The starting design was a 123-residue nanobody (VHH) modelled against a mostly helical face of an archaeal UPF0033 domain-containing protein.

Target sequence: MAEETKPTKIIDARGSYCPGPLMELIKNYKQAKTGDVISLYSSDSGTKTDAPAWIKKSGNELIGVYDRDGYFEIVLKKTRQ

Starting nanobody: EVQLVESGGGVVQPGGSLRLSCAASGFSLKDYSVYWYRQAAGIERELIASISSGGGINYVDSVKGRFTISRDNSENTMYLQMNSLRAEDTGLYYCAALKFITGDGDDTLIFYWGQGTLVTVSS

In silico complex, binder last:
Amino acid sequence: MAEETKPTKIIDARGSYCPGPLMELIKNYKQAKTGDVISLYSSDSGTKTDAPAWIKKSGNELIGVYDRDGYFEIVLKKTRQ
Amino acid sequence: EVQLVESGGGVVQPGGSLRLSCAASGFSLKDYSVYWYRQAAGIERELIASISSGGGINYVDSVKGRFTISRDNSENTMYLQMNSLRAEDTGLYYCAALKFITGDGDDTLIFYWGQGTLVTVSS
């Protein structure tokens, strides 16, 4: 059967330019609980660079950056309390 | 009081080179992720090159090997060296800067745009 990592929240920010996708990520992160997994979809390559950097700088876990069909998926786990 | 000012645009033949500058005032560029975007007539701005706050450099495929982004923190200025220019590189080139504020409960963004410098590649 398919292996699943199920995010607590999915943010679809495709069609937005920097800083839009990152602003949505931070907004949802502030509302999230420790342990929550947030997935961000973005077509913006600036976000592909800056979202992982923000995740690490904020003291949280970067689960991965995934190339999808025409967009990027950036997945974090909120580990900071 | 806060400004990003692009310069160095102009008219150039295909195959030519230009160096764009983006001078920051009112803030220190070293603390920011920095970007070059371009906007051709009739389309939305597109990111072409970036330096993340951690120093990572990224380019879109259409400019890889031809454009080089760099930053001189002592001059508070970012650059874009554009080589092997093509007609499709014509457009307004914008610099931008982004800073994350992280810490005790306040995770926010600061984001600034320049006003743009025109690059025309004509045959």
């Amino acid at each position: 059967m398919a292996e699943e990592t199920k995010p607590t929240k999915i943010i679809d920010a495709r069609g937005s330019y920097c800083p839009g996708p990152l602003m949505e990520l931070i907004k949802n992160y502030k509302q999230a609980k420790t342990g929550d997994v947030i997935s961000l979809y973005s077509s913006d390559s600036g976000t592909k660079t800056d979202a992982p950097a923000w995740i690490k700088k904020s003291g949280n876990e970067l689960i991965g950056v995934y190339d999808r069909d025409g967009y990027f998926e950036i997945v974090l786990k909120k580990t900071r309390q | 009081e806060v400004q990003l000012v692009e310069s160095g645009g102009g008219v150039v033949q295909p195959g030519g080179s230009l160096r764009l500058s983006c001078a920051a005032s009112g803030f220190s560029l070293k603390d920011y992720s920095v970007y070059w975007y371009r906007q051709a007539a009739g389309i939305e701005r597109e990111l072409i090159a970036s330096i993340s706050s951690g120093g990572g450099i990224n380019y879109v495929d259409s400019v890889k090997g031809r454009f080089t982004i760099s930053r001189d923190n002592s001059e508070n200025t970012m650059y874009l060296q554009m080589n092997s220019l093509r007609a499709e590189d014509t457009g307004l080139y914008y610099c931008a800067a982004l800073k994350f504020i992280t810490g005790d409960g306040d995770d926010t963004l600061i984001f600034y745009w320049g006003q743009g410098t025109l690059v025309t590649v004509s045959s």

All structures and outcomes here are computed predictions and may not reflect real binding. Residues are numbered sequentially along each chain, without an antibody numbering scheme.

The nanobody's CDR3 loop supplied most of the interface. Its F100, L109 and F111 covered a largely hydrophobic target patch including C18, P19, L22, M23, I26 and W54, while its D106 and D107 paired with target K30 and R80. Y35 in CDR1 reached target D50, and framework L47 rested on target S45.

Each candidate was a mutant of the baseline, the best nanobody so far, and its mutations were carried forward only if it ranked higher.

## Candidate 1: T102I

T102 in CDR3 lay against target S58. Relative to the baseline, T102I strengthened the predicted association and was kept. Isoleucine reached target W54 and K57 as well as S58, probably because it offered more nonpolar surface.

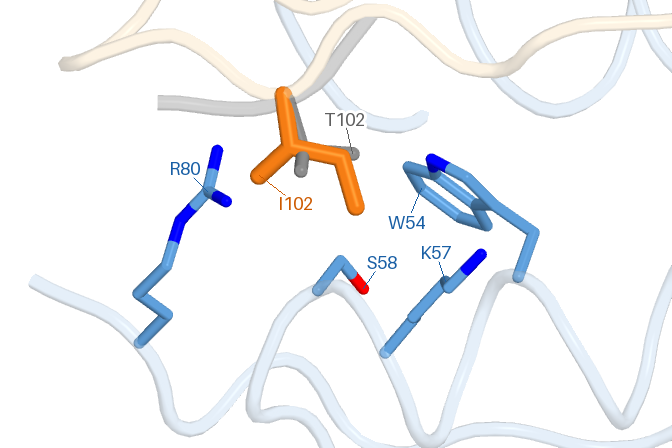
T102I beside target W54, K57, S58 and R80, with the old side chain gray, the new one orange and target residues blue. Each close-up shows one of several predicted models, with close polar atoms joined by dashes; the text counts only contacts that most of the models share.

## Candidate 2: F111Y

F111 in CDR3 covered the target loop residues C18 and P19. With F111Y, predicted binding weakened sharply. The nanobody could not be placed reliably, leaving no contacts to explain why one added hydroxyl cost so much on this baseline.

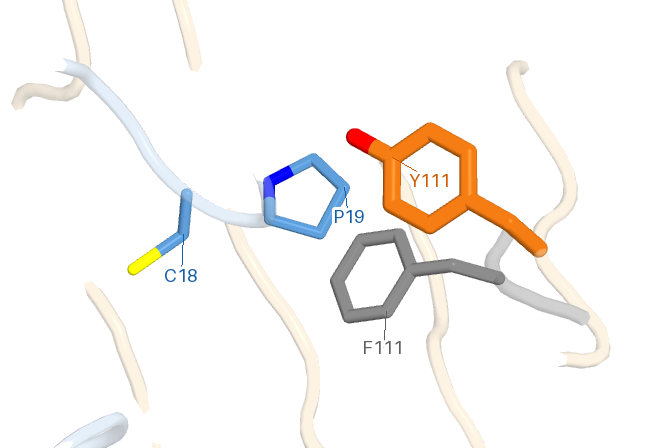
F111Y beside target C18 and P19.

## Candidate 3: T108D

T108 in CDR3 only grazed target I26. T108D was expected to leave affinity about the same. Aspartate remained just as peripheral, which may explain the tolerance, although neighboring L109 lost contact with target I26.

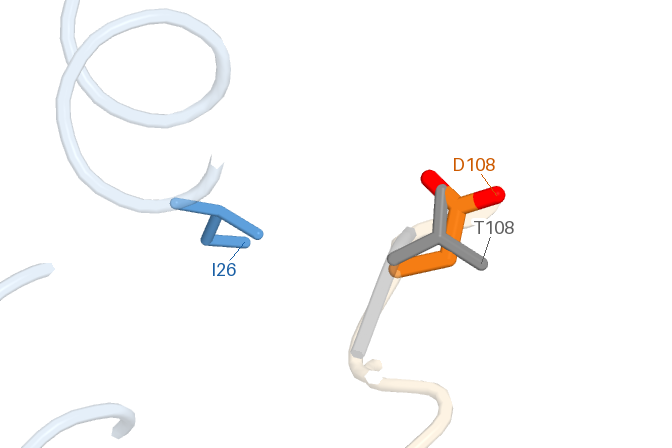
T108D near target I26.

## Candidate 4: L109G

L109 in CDR3 nestled against L22, M23 and I26 on a target helix. The prediction for L109G was severely impaired binding, with no dependable arrangement of the complex. Removing the side chain probably uncovered this hydrophobic patch and may have loosened the loop.

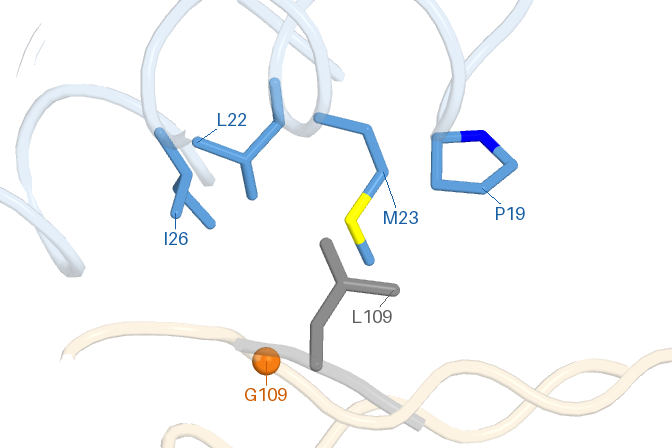
L109G with target P19, L22, M23 and I26.

## Candidate 5: S53D

S53 in CDR2 hydrogen-bonded to target K57. Following S53D, the complex was predicted to be more stable, and the mutation joined T102I in the baseline. The hydrogen bond became a salt bridge, suggesting that a complementary charge suited the lysine better than a neutral hydroxyl.

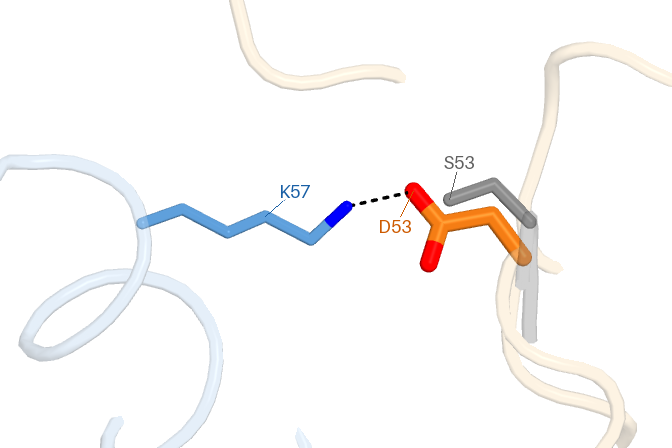
S53D beside target K57.

## Candidate 6: Y35L

Y35 in CDR1 leaned on target D50 and hydrogen-bonded to it. The Y35L variant's affinity was estimated to be far below the baseline's. Leucine made no consistent target contact, and binder I102 lost target W54. Depriving the target's carboxylate of a polar partner was a likely cause.

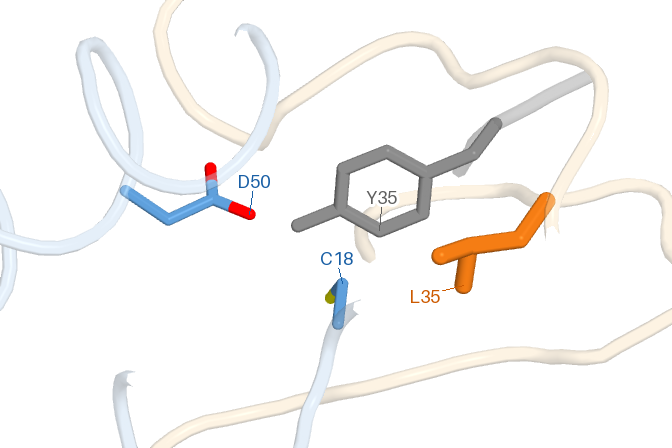
Y35L with target C18 and D50.

## Candidate 7: D53N+F100V

Binder D53 paired with target K57, while F100 in CDR3 contacted target L22, D50 and W54. Together, the mutations greatly weakened the modelled association, and no reliable placement emerged. Losing the charge, losing the aromatic bulk, or both could have been responsible.

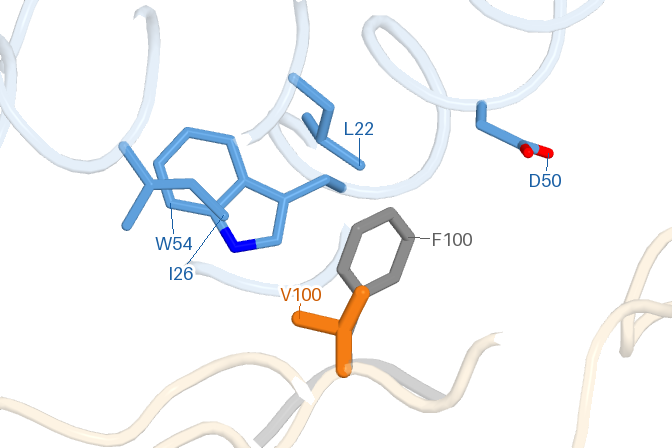
F100V with target L22, I26, D50 and W54.

## Candidate 8: D53Y+I102Y

Binder D53 held its salt bridge to target K57, and binder I102 touched target W54, K57 and S58. With D53Y+I102Y, computed binding weakened. Y102 kept the same partners, but Y53 found no lasting one. That pointed to the lost salt bridge, though neither mutation was tested alone.

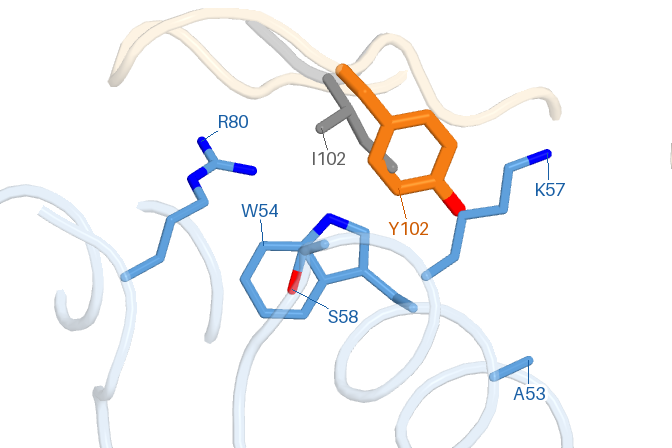
I102Y with target A53, W54, K57, S58 and R80.

## Candidate 9: L98Y+G103E

In CDR3, L98 rested on target D50, and the G103 backbone hydrogen-bonded to target R80. L98Y+G103E was expected to lower affinity substantially. The resulting geometry was too uncertain to read. Crowding by tyrosine was plausible, but the glutamate could also have contributed.

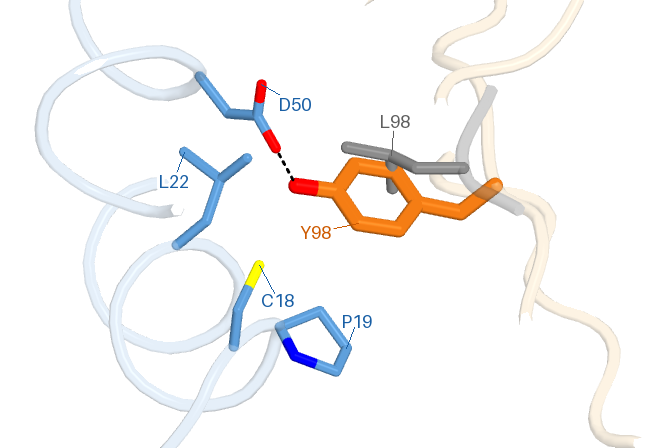
L98Y with target C18, P19, L22 and D50.

## Candidate 10: L98H+T108F

Binder L98 contacted target D50, while binder T108 skimmed target I26. The prediction for L98H+T108F was much poorer binding, without a well-defined complex. Both candidates that put a ring at position 98 fared badly, hinting that leucine fitted best, although each carried a second mutation.

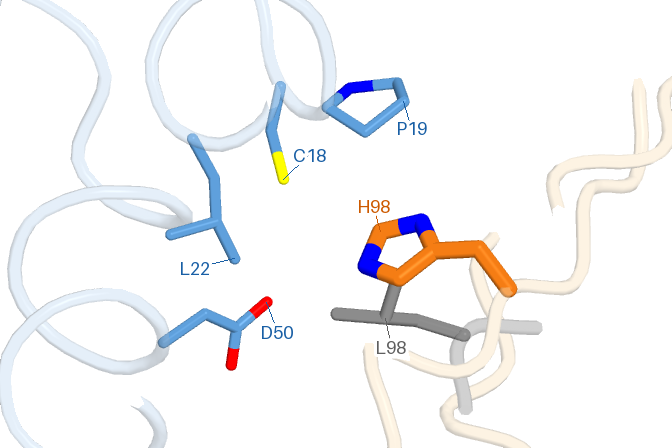
L98H with target C18, P19, L22 and D50.

## Candidate 11: Y35K+G103R

Binder Y35 hydrogen-bonded to target D50, as the binder's G103 backbone did to target R80. Following Y35K+G103R, the modelled complex was more stable, and both mutations entered the baseline.

K35 formed a salt bridge with target D50, whereas R103 only brushed target R80. Elsewhere, binder Y37 met target G46, L47 gained a backbone hydrogen bond with target S45, and F100 reached target A53, while I102 lost target W54 and K57. The new charge pair was a plausible contributor, but the gain could not be assigned to either mutation alone.

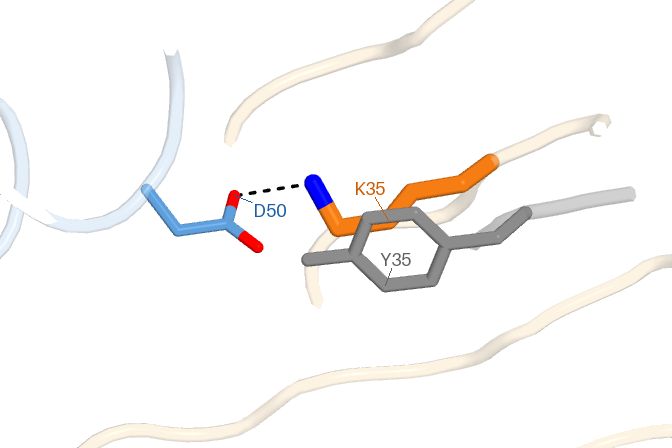
Y35K beside target D50.

## Candidate 12: G105D+L109I

In CDR3, G105 scarcely reached target K30, and L109 covered target L22, M23 and I26. The double variant's affinity was estimated to be close to the baseline's. D105 made no steady contact, and I109 traded target I26 for P19. The binder's R103 backbone and D107 gained hydrogen bonds to target R80 and W54, respectively. Isoleucine apparently preserved enough hydrophobic cover.

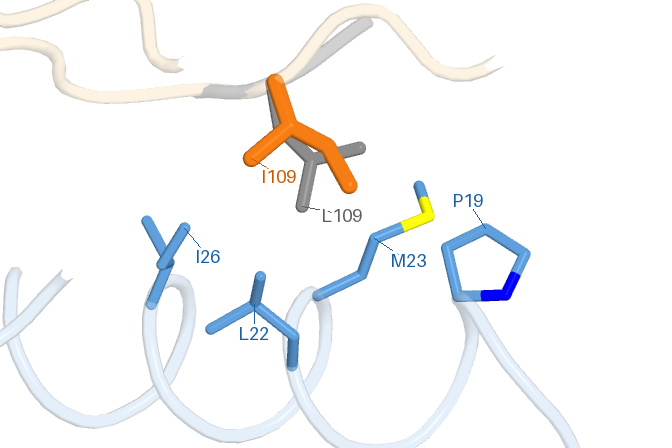
L109I with target P19, L22, M23 and I26.

## Candidate 13: F111I

The ring of binder F111 spanned target C18 and P19. Relative to the baseline, F111I weakened the predicted association. Isoleucine retained only P19, and binder L98 lost target D50. The smaller, branched side chain probably could not cover both loop residues.

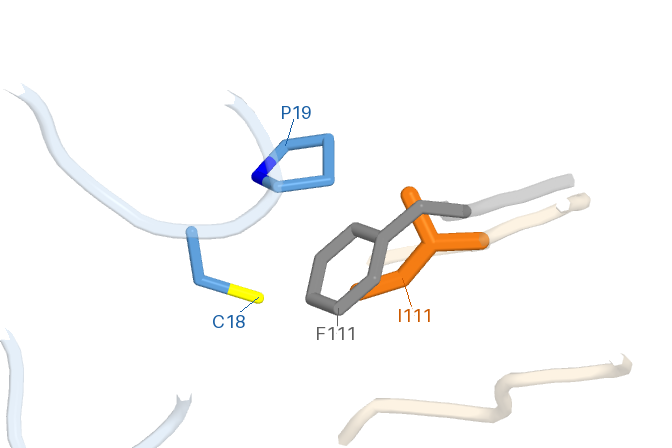
F111I beside target C18 and P19.

## Candidate 14: F100R

Binder F100 now sat among target L22, A53 and W54. With F100R, predicted binding fell steeply, and the nanobody had no trustworthy placement. Burying a charge among these nonpolar helix residues was probably too costly.

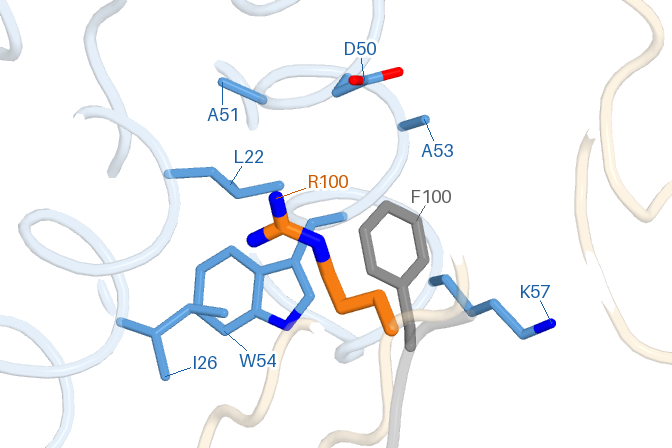
F100R, laid onto the earlier design's pose, with target L22, I26, D50, A51, A53, W54 and K57.

## Candidate 15: D107P

D107 in CDR3 made a salt bridge with target R80, a backbone hydrogen bond with target K30 and a contact with target W54. D107P was expected to lower affinity greatly.

Proline retained K30 and W54 but lost the salt bridge. Binder R45 and W113 picked up target Y17, while the contacts that binder Y37, L47 and F100 had gained in candidate 11 disappeared. The missing charge and proline's constrained backbone may both have mattered.

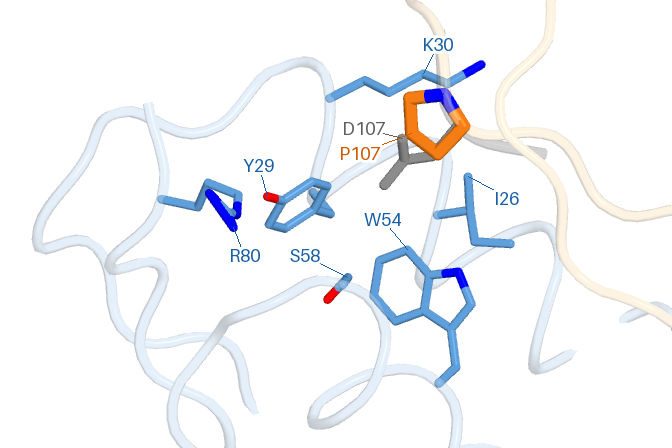
D107P with target I26, Y29, K30, W54, S58 and R80.

## Candidate 16: F111Y

Binder F111 still covered target C18 and P19, but the baseline had acquired S53D+Y35K+G103R since candidate 2. This time, the prediction for F111Y was essentially unaltered binding. Tyrosine kept both contacts, suggesting that its ring could do the same job and that tolerance of its hydroxyl depended on the rest of the interface.

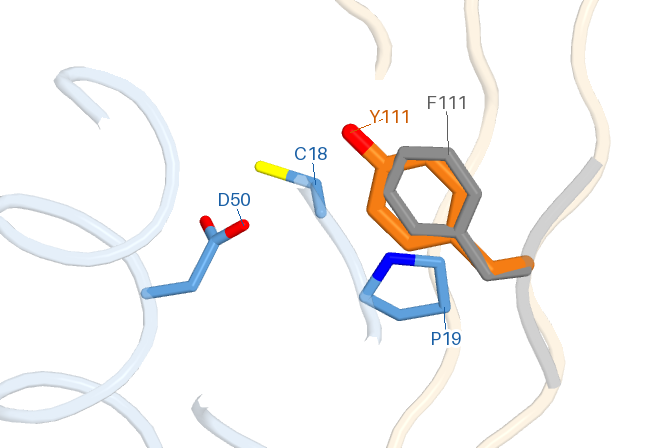
F111Y with target C18, P19 and D50.

## Candidate 17: D106S

D106 in CDR3 formed a salt bridge with target K30. Following D106S, the complex was predicted to be about equally stable. Serine hardly reached K30, but binder D104 paired with target R80, and binder I102 regained target K57, possibly offsetting the loss.

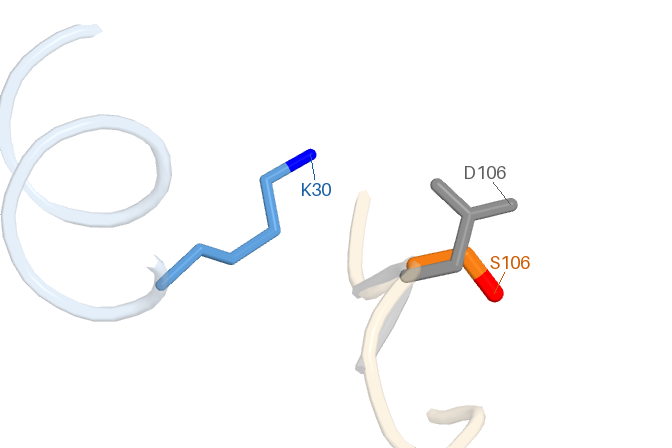
D106S beside target K30.

## Candidate 18: F111A

Binder F111 lay across target C18 and P19. The F111A variant's affinity was estimated to be lower than the baseline's. Alanine touched only P19. Binder I102 regained target K57, and binder R103 and D107 added hydrogen bonds to target R80 and W54, but these apparently did not make up for the ring.

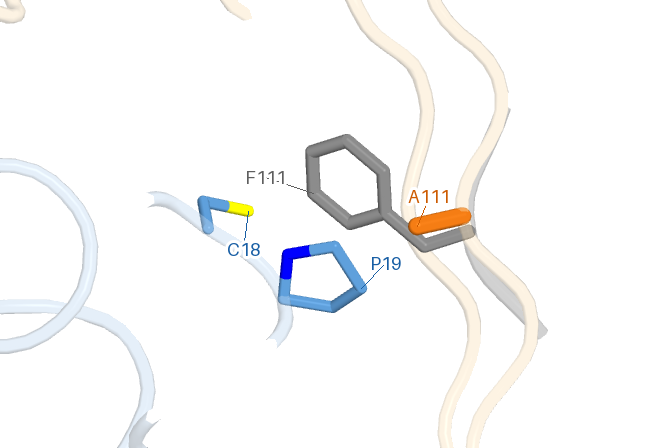
F111A beside target C18 and P19.

## The final design and the target's preferences

The best design was candidate 11, carrying T102I+S53D+Y35K+G103R. It ranked far above the start, with a confidently predicted interface.

Final nanobody: EVQLVESGGGVVQPGGSLRLSCAASGFSLKDYSVKWYRQAAGIERELIASISDGGGINYVDSVKGRFTISRDNSENTMYLQMNSLRAEDTGLYYCAALKFIIRDGDDTLIFYWGQGTLVTVSS

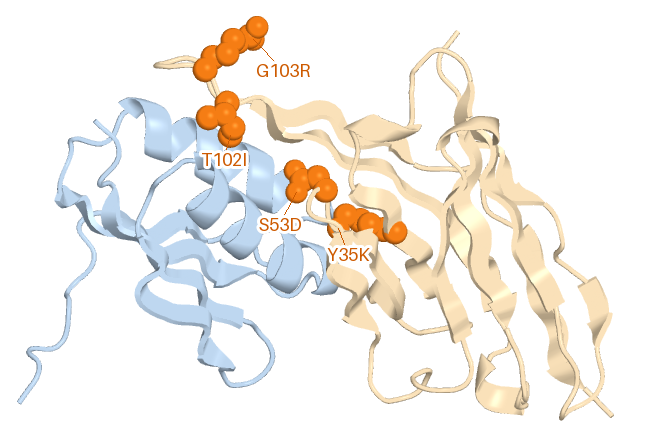
The final complex, with the target pale blue, the binder pale orange and side chains that differ from the start as orange spheres.

The predictions favored hydrophobic CDR3 side chains over the target's nonpolar surface: phenylalanine at 100 against target L22, A53 and W54, leucine or isoleucine at 109 against target L22 and M23, and an aromatic ring at 111, most dependably phenylalanine, over target C18 and P19. Isoleucine was preferred to threonine at 102, and leucine seemed safest at 98.

Around these, the predictions favored complementary charges: binder D53 for target K57, binder D107 for target R80, and binder K35 for target D50, the last tested only alongside G103R. Binder positions 105, 106 and 108 each tolerated a change. The mutations to avoid were those that put a charge at 100, stripped the side chain from 109, removed the ring at 111, introduced proline at 107, or left target D50 facing a nonpolar residue at 35.